# Mutating an antibody against a CHC2 zinc finger

The target is a CHC2 zinc finger from Clostridiaceae: MNIFQIVKENVTARQAAEQYGLKVSKNGMVCCHFHDDRHPSMKVDKGFCCFACGAKGEVITFVADFLHLAPLEAAKKLAEDFRIPIITDSSKKRNISKKKEKPKRTLY

The starting antibody Fv, numbered sequentially along each chain: VH: EVQLLESGGGLVQPGGSLRLTCATSGFTFSKSSMSWVRQAPGKGLEWVSSYNGYKGTTYYADSVKGRFTISRDNSKSTLSLHMNSLRAEDSALYFCAKDLYVGGIGRGMDSWGQGTLVTVSS VL: DIQMTQSPSTLSASVGDRVTITCRASQSVETYLAWYQQKPGKAPKLLIYTASNLQSGVPSRFSGSGSGTEFTLTISSLQPDDFATYYCQHTFTDSLTFGQGTKVEIK

Predicted starting complex, target first:
């Protein structure tokens, strides 16, 4: 399973929005950064969708555009920030269960 | 309206140097990612270098690493490509291009200049 | 670096034909692939971004599909204006490599 699949299965756009400091309403609404938006018009749940401009996608695309990163870099950042265990070429050195990572964040 | 205009191309000997400049207008230059893309006569497009305007980081194709340097001047809204140790295979039409900034839907180069020709000839 | 390989290299077609061009990546680029059109003596023009999204002002006869390592650009009914060279490009990493191009010629 590649890093993209793992991140999409373990992190929601809502979790990412909260992690990176966006003001998310109780109903999961944020101000859209894809158009000049002074009122929350973008729903974030597992993915995102802006009701005003139609921008939509999954959590990695959301973070890539919000943080201005290449998609691969956004996936890596999400994996790091949410402490998602990813098998790497160096895993034989850190292998097995020696990582001391906190559980990933959860949302109610 | 987005406008990109390259300049600084010309004839140069192998081992020589050139500086290409891309003059820009019609968008927020300081927050844009931009690229140089070249095309040898009768050949396809080859990505050369990019400047990530948000991170301030630079990226290079392996064929030009260590020889070319991309830079920008926010006060003049210009992107530059400093080319050193030029080789015959660097001969091409050099385009500057602006990456598409459409949030969440990915990226592509949505605006291009007309190109400036670089000829490296012995 | 991720290598992009297009097929065919050259394609002969008539007005009205359905044309399909394939792009293969050396590793998964998910959906982060763009398609460009270039006519002789002109700069490239963005057609499709993120595999399937039509750029503004591009005719609806153009469509893109695919994910992972295999992508297609389709022209549903070829028009005279569509005789050009087409390039794919991944935008998955900060190394933005292009395919080698596919020339669509009049039969």

All structures and changes in binding here are computed, not measured.

## 1. Heavy-chain G104N, light-chain T93Y

Problem: Should heavy-chain G104N with light-chain T93Y be avoided?

Solution: Yes, predicted binding drops against the starting design, which remains the baseline. Heavy-chain G104 in CDR-H3 hydrogen-bonds through its backbone to target D65, and light-chain T93 in CDR-L3 rests against target L72. The variant cannot be placed reliably. Both mutations add bulk, so either could cause crowding.

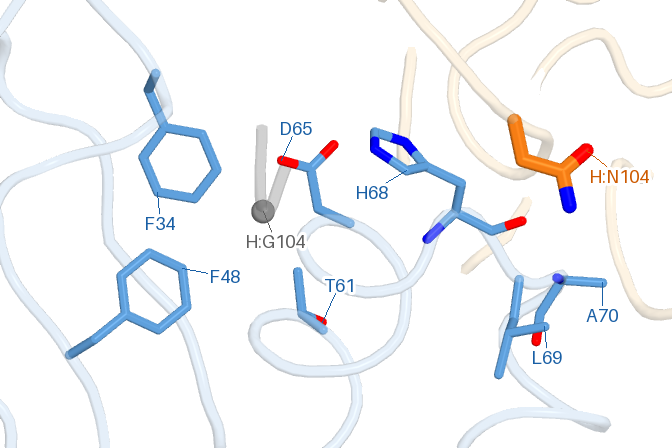
Heavy-chain G104N overlaid on the baseline pose near target D65 and H68, with the old residue gray, the new one orange and target residues blue. Only one of the repeated predictions is pictured each time, with dashes for its possible hydrogen bonds; the discussion ignores those that don't recur across predictions.

## 2. Heavy-chain Y101R/R107V

Problem: How would heavy-chain Y101R/R107V change engagement with the target?

Solution: It greatly weakens predicted engagement. In the baseline's CDR-H3, Y101 lies against target H68 and R107 grazes target D65. The variant has no dependable pose. Losing either the ring beside the histidine or the positive charge near the aspartate could be responsible.

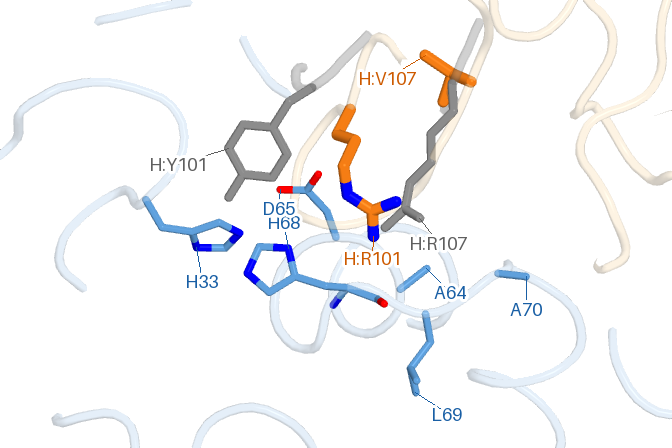
Heavy-chain Y101R/R107V overlaid on the baseline pose, with target D65 and H68.

## 3. Heavy-chain G103Y, light-chain Y32V

Problem: Is the variant with heavy-chain G103Y and light-chain Y32V going to bind worse?

Solution: Yes, far worse in the prediction. Heavy-chain G103 only brushes target F34 and D65. Light-chain Y32, in CDR-L1, packs against target F4 and P71 and hydrogen-bonds to target E58 and T61. The variant's placement is uncertain. Valine probably cannot cover the ring's surface, though tyrosine at 103 may also disturb CDR-H3.

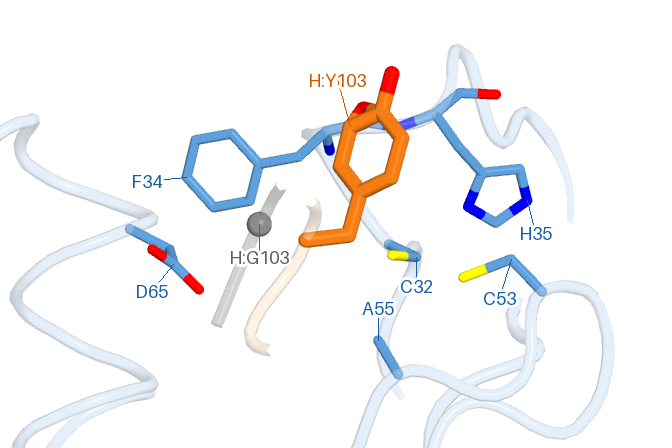
Heavy-chain G103Y with target F34, H35 and D65.

## 4. Light-chain Y32I/T93N

Problem: Would you expect light-chain Y32I/T93N to help the binder engage the target?

Solution: No, it should hinder engagement severely. The mutations replace the ring against target F4 and P71 and the threonine against target L72, and no convincing pose emerges. Isoleucine's hydrophobicity may be a poor substitute for a flat ring, but T93N could share the blame.

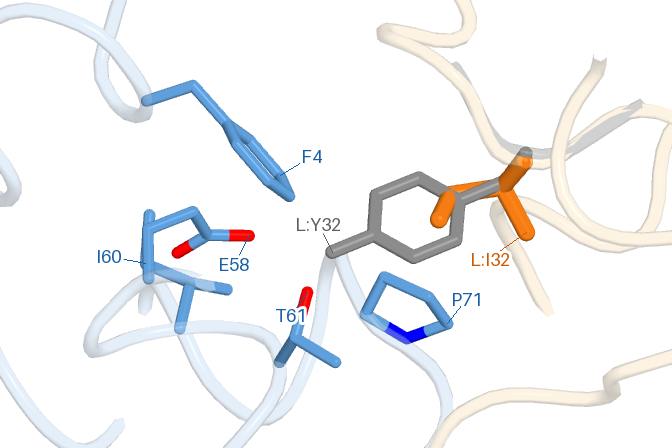
Light-chain Y32I overlaid on the baseline pose, with target F4, E58, T61 and P71.

## 5. Light-chain Y32N

Problem: Should light-chain Y32N be avoided?

Solution: Yes, predicted binding drops sharply, and the model cannot settle on a pose. This variant isolates position 32. Asparagine can form hydrogen bonds, but it is probably too short to reach target E58 and T61 as tyrosine does, and too polar to suit target F4 and P71.

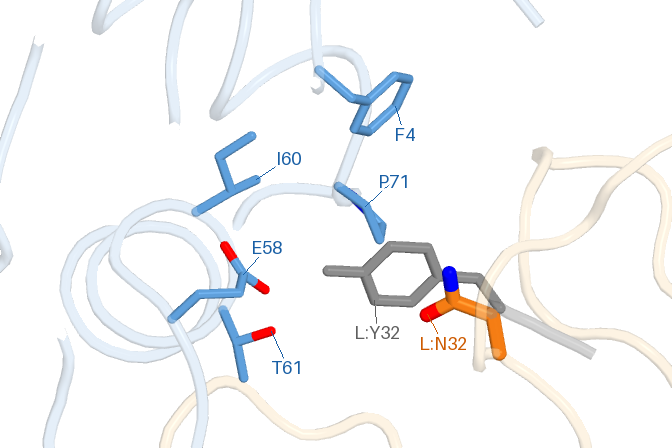
Light-chain Y32N with target F4, E58, T61 and P71.

## 6. Light-chain Y32F

Problem: How would light-chain Y32F change engagement with the target?

Solution: It strengthens predicted engagement, and this variant becomes the baseline. Phenylalanine keeps the packing against target F4 and P71 while giving up the hydrogen bonds to target E58 and T61. Given the valine, isoleucine and asparagine results, the ring appears to be what matters. The hydroxyl's bonds may not repay the cost of removing it from water.

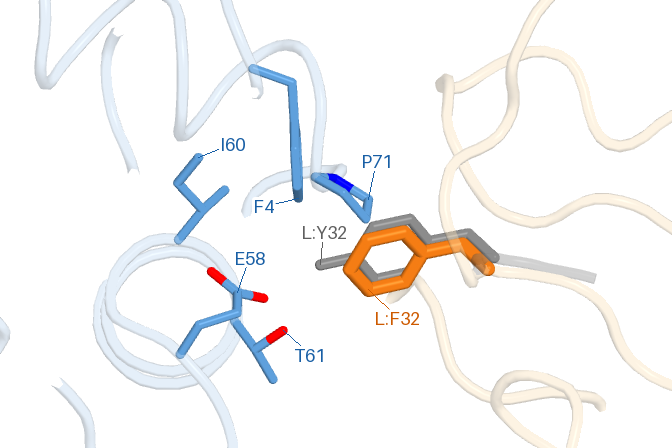
Light-chain Y32F with target F4, E58, T61 and P71.

## 7. Heavy-chain Y54K, light-chain T91V

Problem: Is the variant with heavy-chain Y54K and light-chain T91V going to bind worse?

Solution: Yes, it is predicted to bind worse than the Y32F baseline. Heavy-chain 54, in CDR-H2, meets target H68 as either tyrosine or lysine, and light-chain 91 skims target P71 either way. These contacts do not explain the loss, although a flexible lysine may support the histidine less well than a ring.

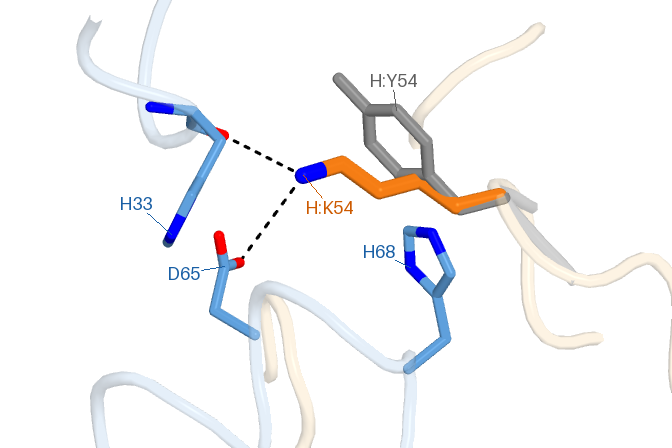
Heavy-chain Y54K, with the baseline overlaid on the variant's pose, near target H68.

## 8. Light-chain F92V

Problem: Would you expect light-chain F92V to help the binder engage the target?

Solution: No, it should hinder engagement. F92, in CDR-L3, spans target F4, P71 and L72. Valine keeps the backbone-to-backbone hydrogen bond with L72 but packs only against F4. The pose shifts, and light-chain E30 gains a salt bridge to target K8, which apparently does not make up for the lost hydrophobic coverage.

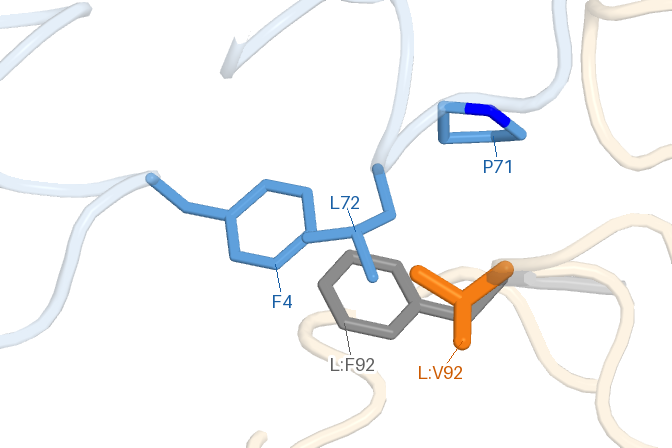
Light-chain F92V with target F4, P71 and L72.

## 9. Light-chain F92Y/T93S

Problem: Should light-chain F92Y/T93S be avoided?

Solution: No, it boosts predicted binding, and both mutations join the baseline. Y92 preserves the packing on target F4, P71 and L72 and the backbone bond to L72, which the smaller S93 also still touches. Elsewhere, heavy-chain I105 now packs against target A64 and D65. The binder may seat more snugly, but neither mutation can be credited alone.

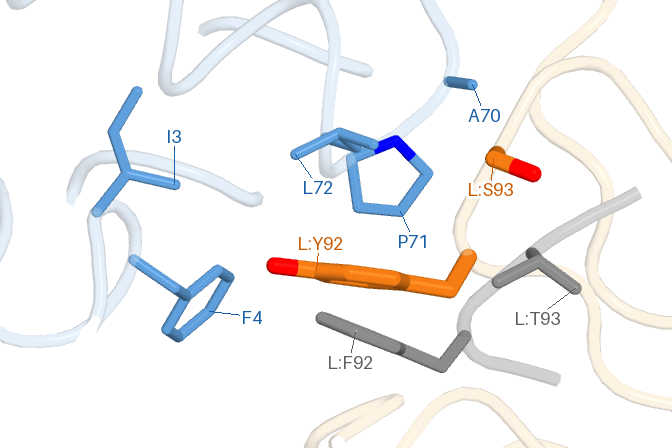
Light-chain F92Y/T93S with target F4, P71 and L72.

## 10. Light-chain S28E

Problem: How would light-chain S28E change engagement with the target?

Solution: It greatly weakens predicted engagement, so the baseline keeps serine. This CDR-L1 position makes only glancing contact with target N2, before and after. Glutamate adds length and negative charge, but the contacts do not account for so large a loss.

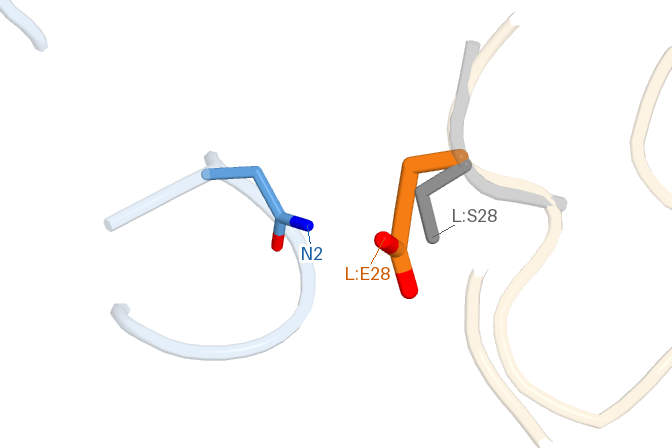
Light-chain S28E with target N2.

## 11. Light-chain D94L

Problem: Is the light-chain D94L variant going to bind worse?

Solution: Yes, worse in the prediction. D94, in CDR-L3, sits near the like charge of target E73. Leucine removes that pairing and packs against target E73 and Y108, yet heavy-chain I105 loses its contact with target D65. A local improvement may thus come at the expense of fit elsewhere.

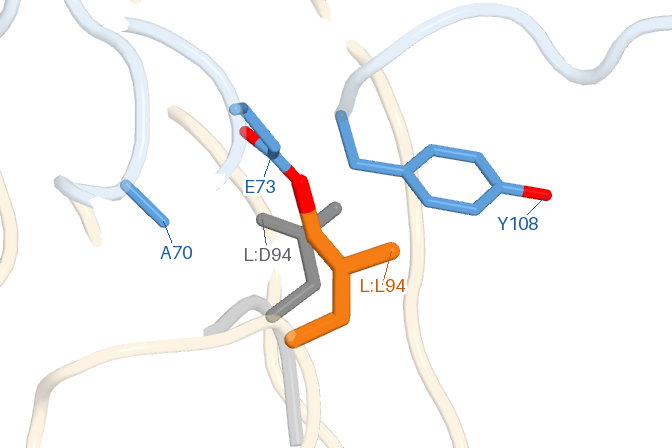
Light-chain D94L with target E73 and Y108.

## 12. Heavy-chain Y54P, light-chain E30T

Problem: Would you expect heavy-chain Y54P with light-chain E30T to help engagement?

Solution: No, it should hinder engagement badly. In the baseline, heavy-chain Y54 leans on target H68, while light-chain E30 in CDR-L1 hydrogen-bonds to target N2 and Q5 and packs against target F4. The variant yields no trustworthy pose. Proline may distort CDR-H2, and threonine may lack glutamate's reach.

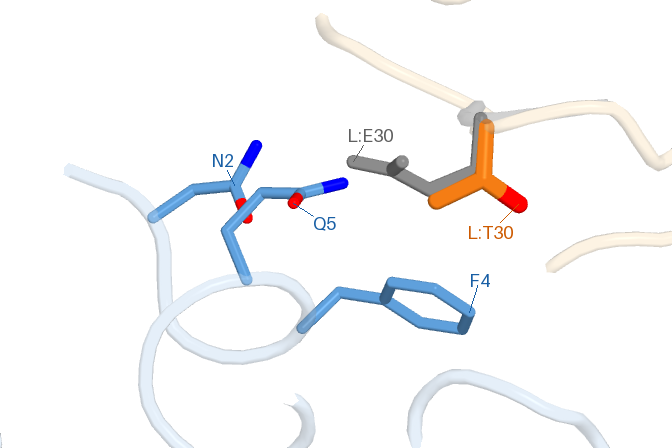
Light-chain E30T overlaid on the baseline pose, with target N2, F4 and Q5.

## 13. Heavy-chain K55M, light-chain E30S

Problem: Should heavy-chain K55M with light-chain E30S be avoided?

Solution: Yes, predicted binding falls steeply and the pose becomes uncertain. Heavy-chain K55, in CDR-H2, lies along target H68 and L69, and methionine keeps similar bulk without the charge. Serine at light-chain 30 is probably too short to bridge target N2 and Q5. Either mutation could be the cause.

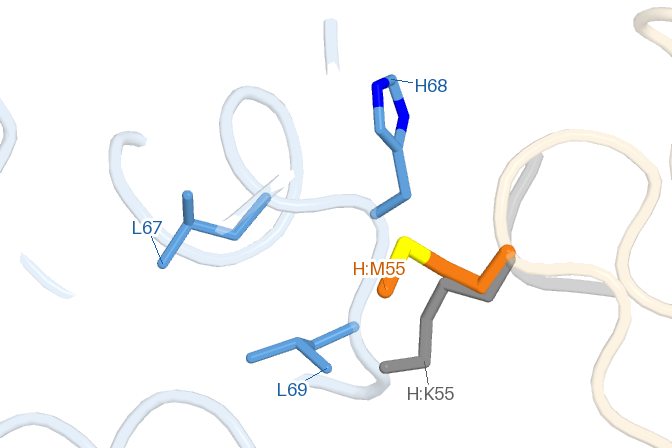
Heavy-chain K55M overlaid on the baseline pose, with target L67, H68 and L69.

## 14. Heavy-chain Y54Q/R107H

Problem: How would heavy-chain Y54Q/R107H change engagement with the target?

Solution: It weakens predicted engagement by a wide margin. Q54 still touches target H68, but the salt bridge that R107 now makes with target D65 becomes a hydrogen bond from H107, and the pose shifts. Histidine is shorter and mostly uncharged, so it probably suits the aspartate less well. Losing the ring at 54 may also contribute.

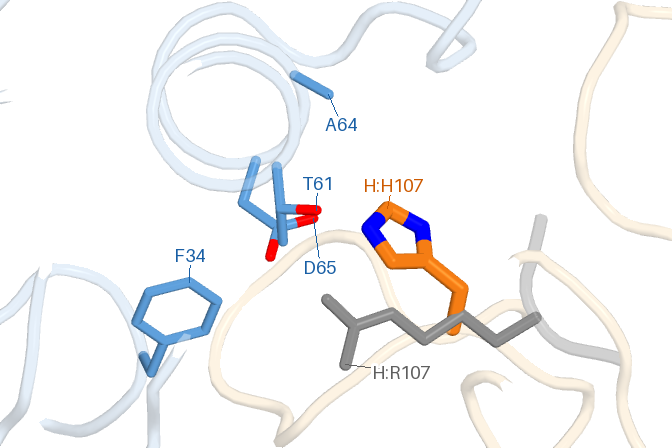
Heavy-chain R107H with target T61, A64 and D65.

## 15. Heavy-chain Y54H, light-chain E30L

Problem: Is the variant with heavy-chain Y54H and light-chain E30L going to bind worse?

Solution: Yes, it is predicted to bind far worse, with no reliable placement. Histidine offers target H68 a smaller, more polar ring than tyrosine. Leucine might suit target F4, but its side chain cannot hydrogen-bond to target N2 or Q5. The two effects cannot be separated.

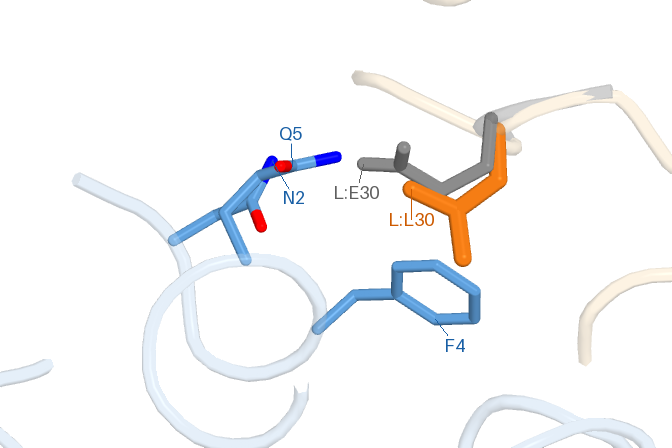
Light-chain E30L overlaid on the baseline pose, with target N2, F4 and Q5.

## 16. Heavy-chain Y54W/K55R

Problem: Would you expect heavy-chain Y54W/K55R to help the binder engage the target?

Solution: Yes, it should help, and both mutations enter the baseline. W54 keeps the contact with target H68 using a broader ring. R55 retains lysine's charge and its packing along target H68 and L69, and adds a hydrogen bond to the backbone of target L67. Either or both could supply the gain.

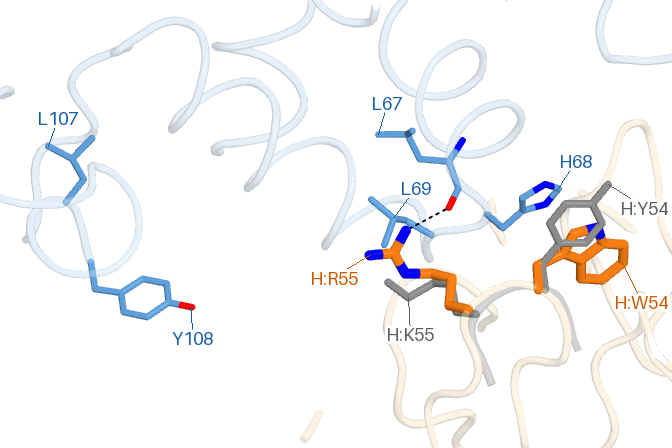
Heavy-chain Y54W/K55R with target L67, H68 and L69.

## The final design

The best design carries heavy-chain Y54W/K55R and light-chain Y32F/F92Y/T93S. It is predicted to bind far better than the starting design, and its interface is modelled with confidence.

Its sequence is: VH: EVQLLESGGGLVQPGGSLRLTCATSGFTFSKSSMSWVRQAPGKGLEWVSSYNGWRGTTYYADSVKGRFTISRDNSKSTLSLHMNSLRAEDSALYFCAKDLYVGGIGRGMDSWGQGTLVTVSS VL: DIQMTQSPSTLSASVGDRVTITCRASQSVETFLAWYQQKPGKAPKLLIYTASNLQSGVPSRFSGSGSGTEFTLTISSLQPDDFATYYCQHTYSDSLTFGQGTKVEIK

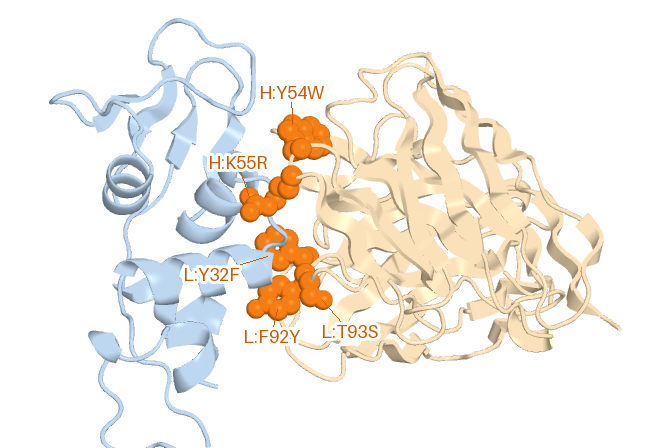
The final complex, with the target pale blue, the binder pale orange and side chains that differ from the start as orange spheres.

## What this target wants from a binder

The predictions favor aromatic rings over the hydrophobic patch of target F4, P71 and L72: phenylalanine at light-chain 32 and tyrosine or phenylalanine at light-chain 92, whose backbone bonds to L72. Beside them, they favor a small residue at light-chain 93 and glutamate at light-chain 30 to reach target N2 and Q5.

Around target H68, they favor a large aromatic at heavy-chain 54 and a long, positive side chain at 55, alongside heavy-chain Y101 and the hydrogen bonds from heavy-chain N52 and the G104 backbone. At target D65, they favor heavy-chain I105 for packing and R107 for a salt bridge. Most of these preferences come from paired mutations, so they are less certain than those at light-chain 32 and 92.

The predictions argue against removing the rings at light-chain 32 and 92, against light-chain S28E and, more tentatively, against enlarging heavy-chain G103 or G104. They also favor keeping light-chain D94 over leucine, despite the like charge of target E73 nearby.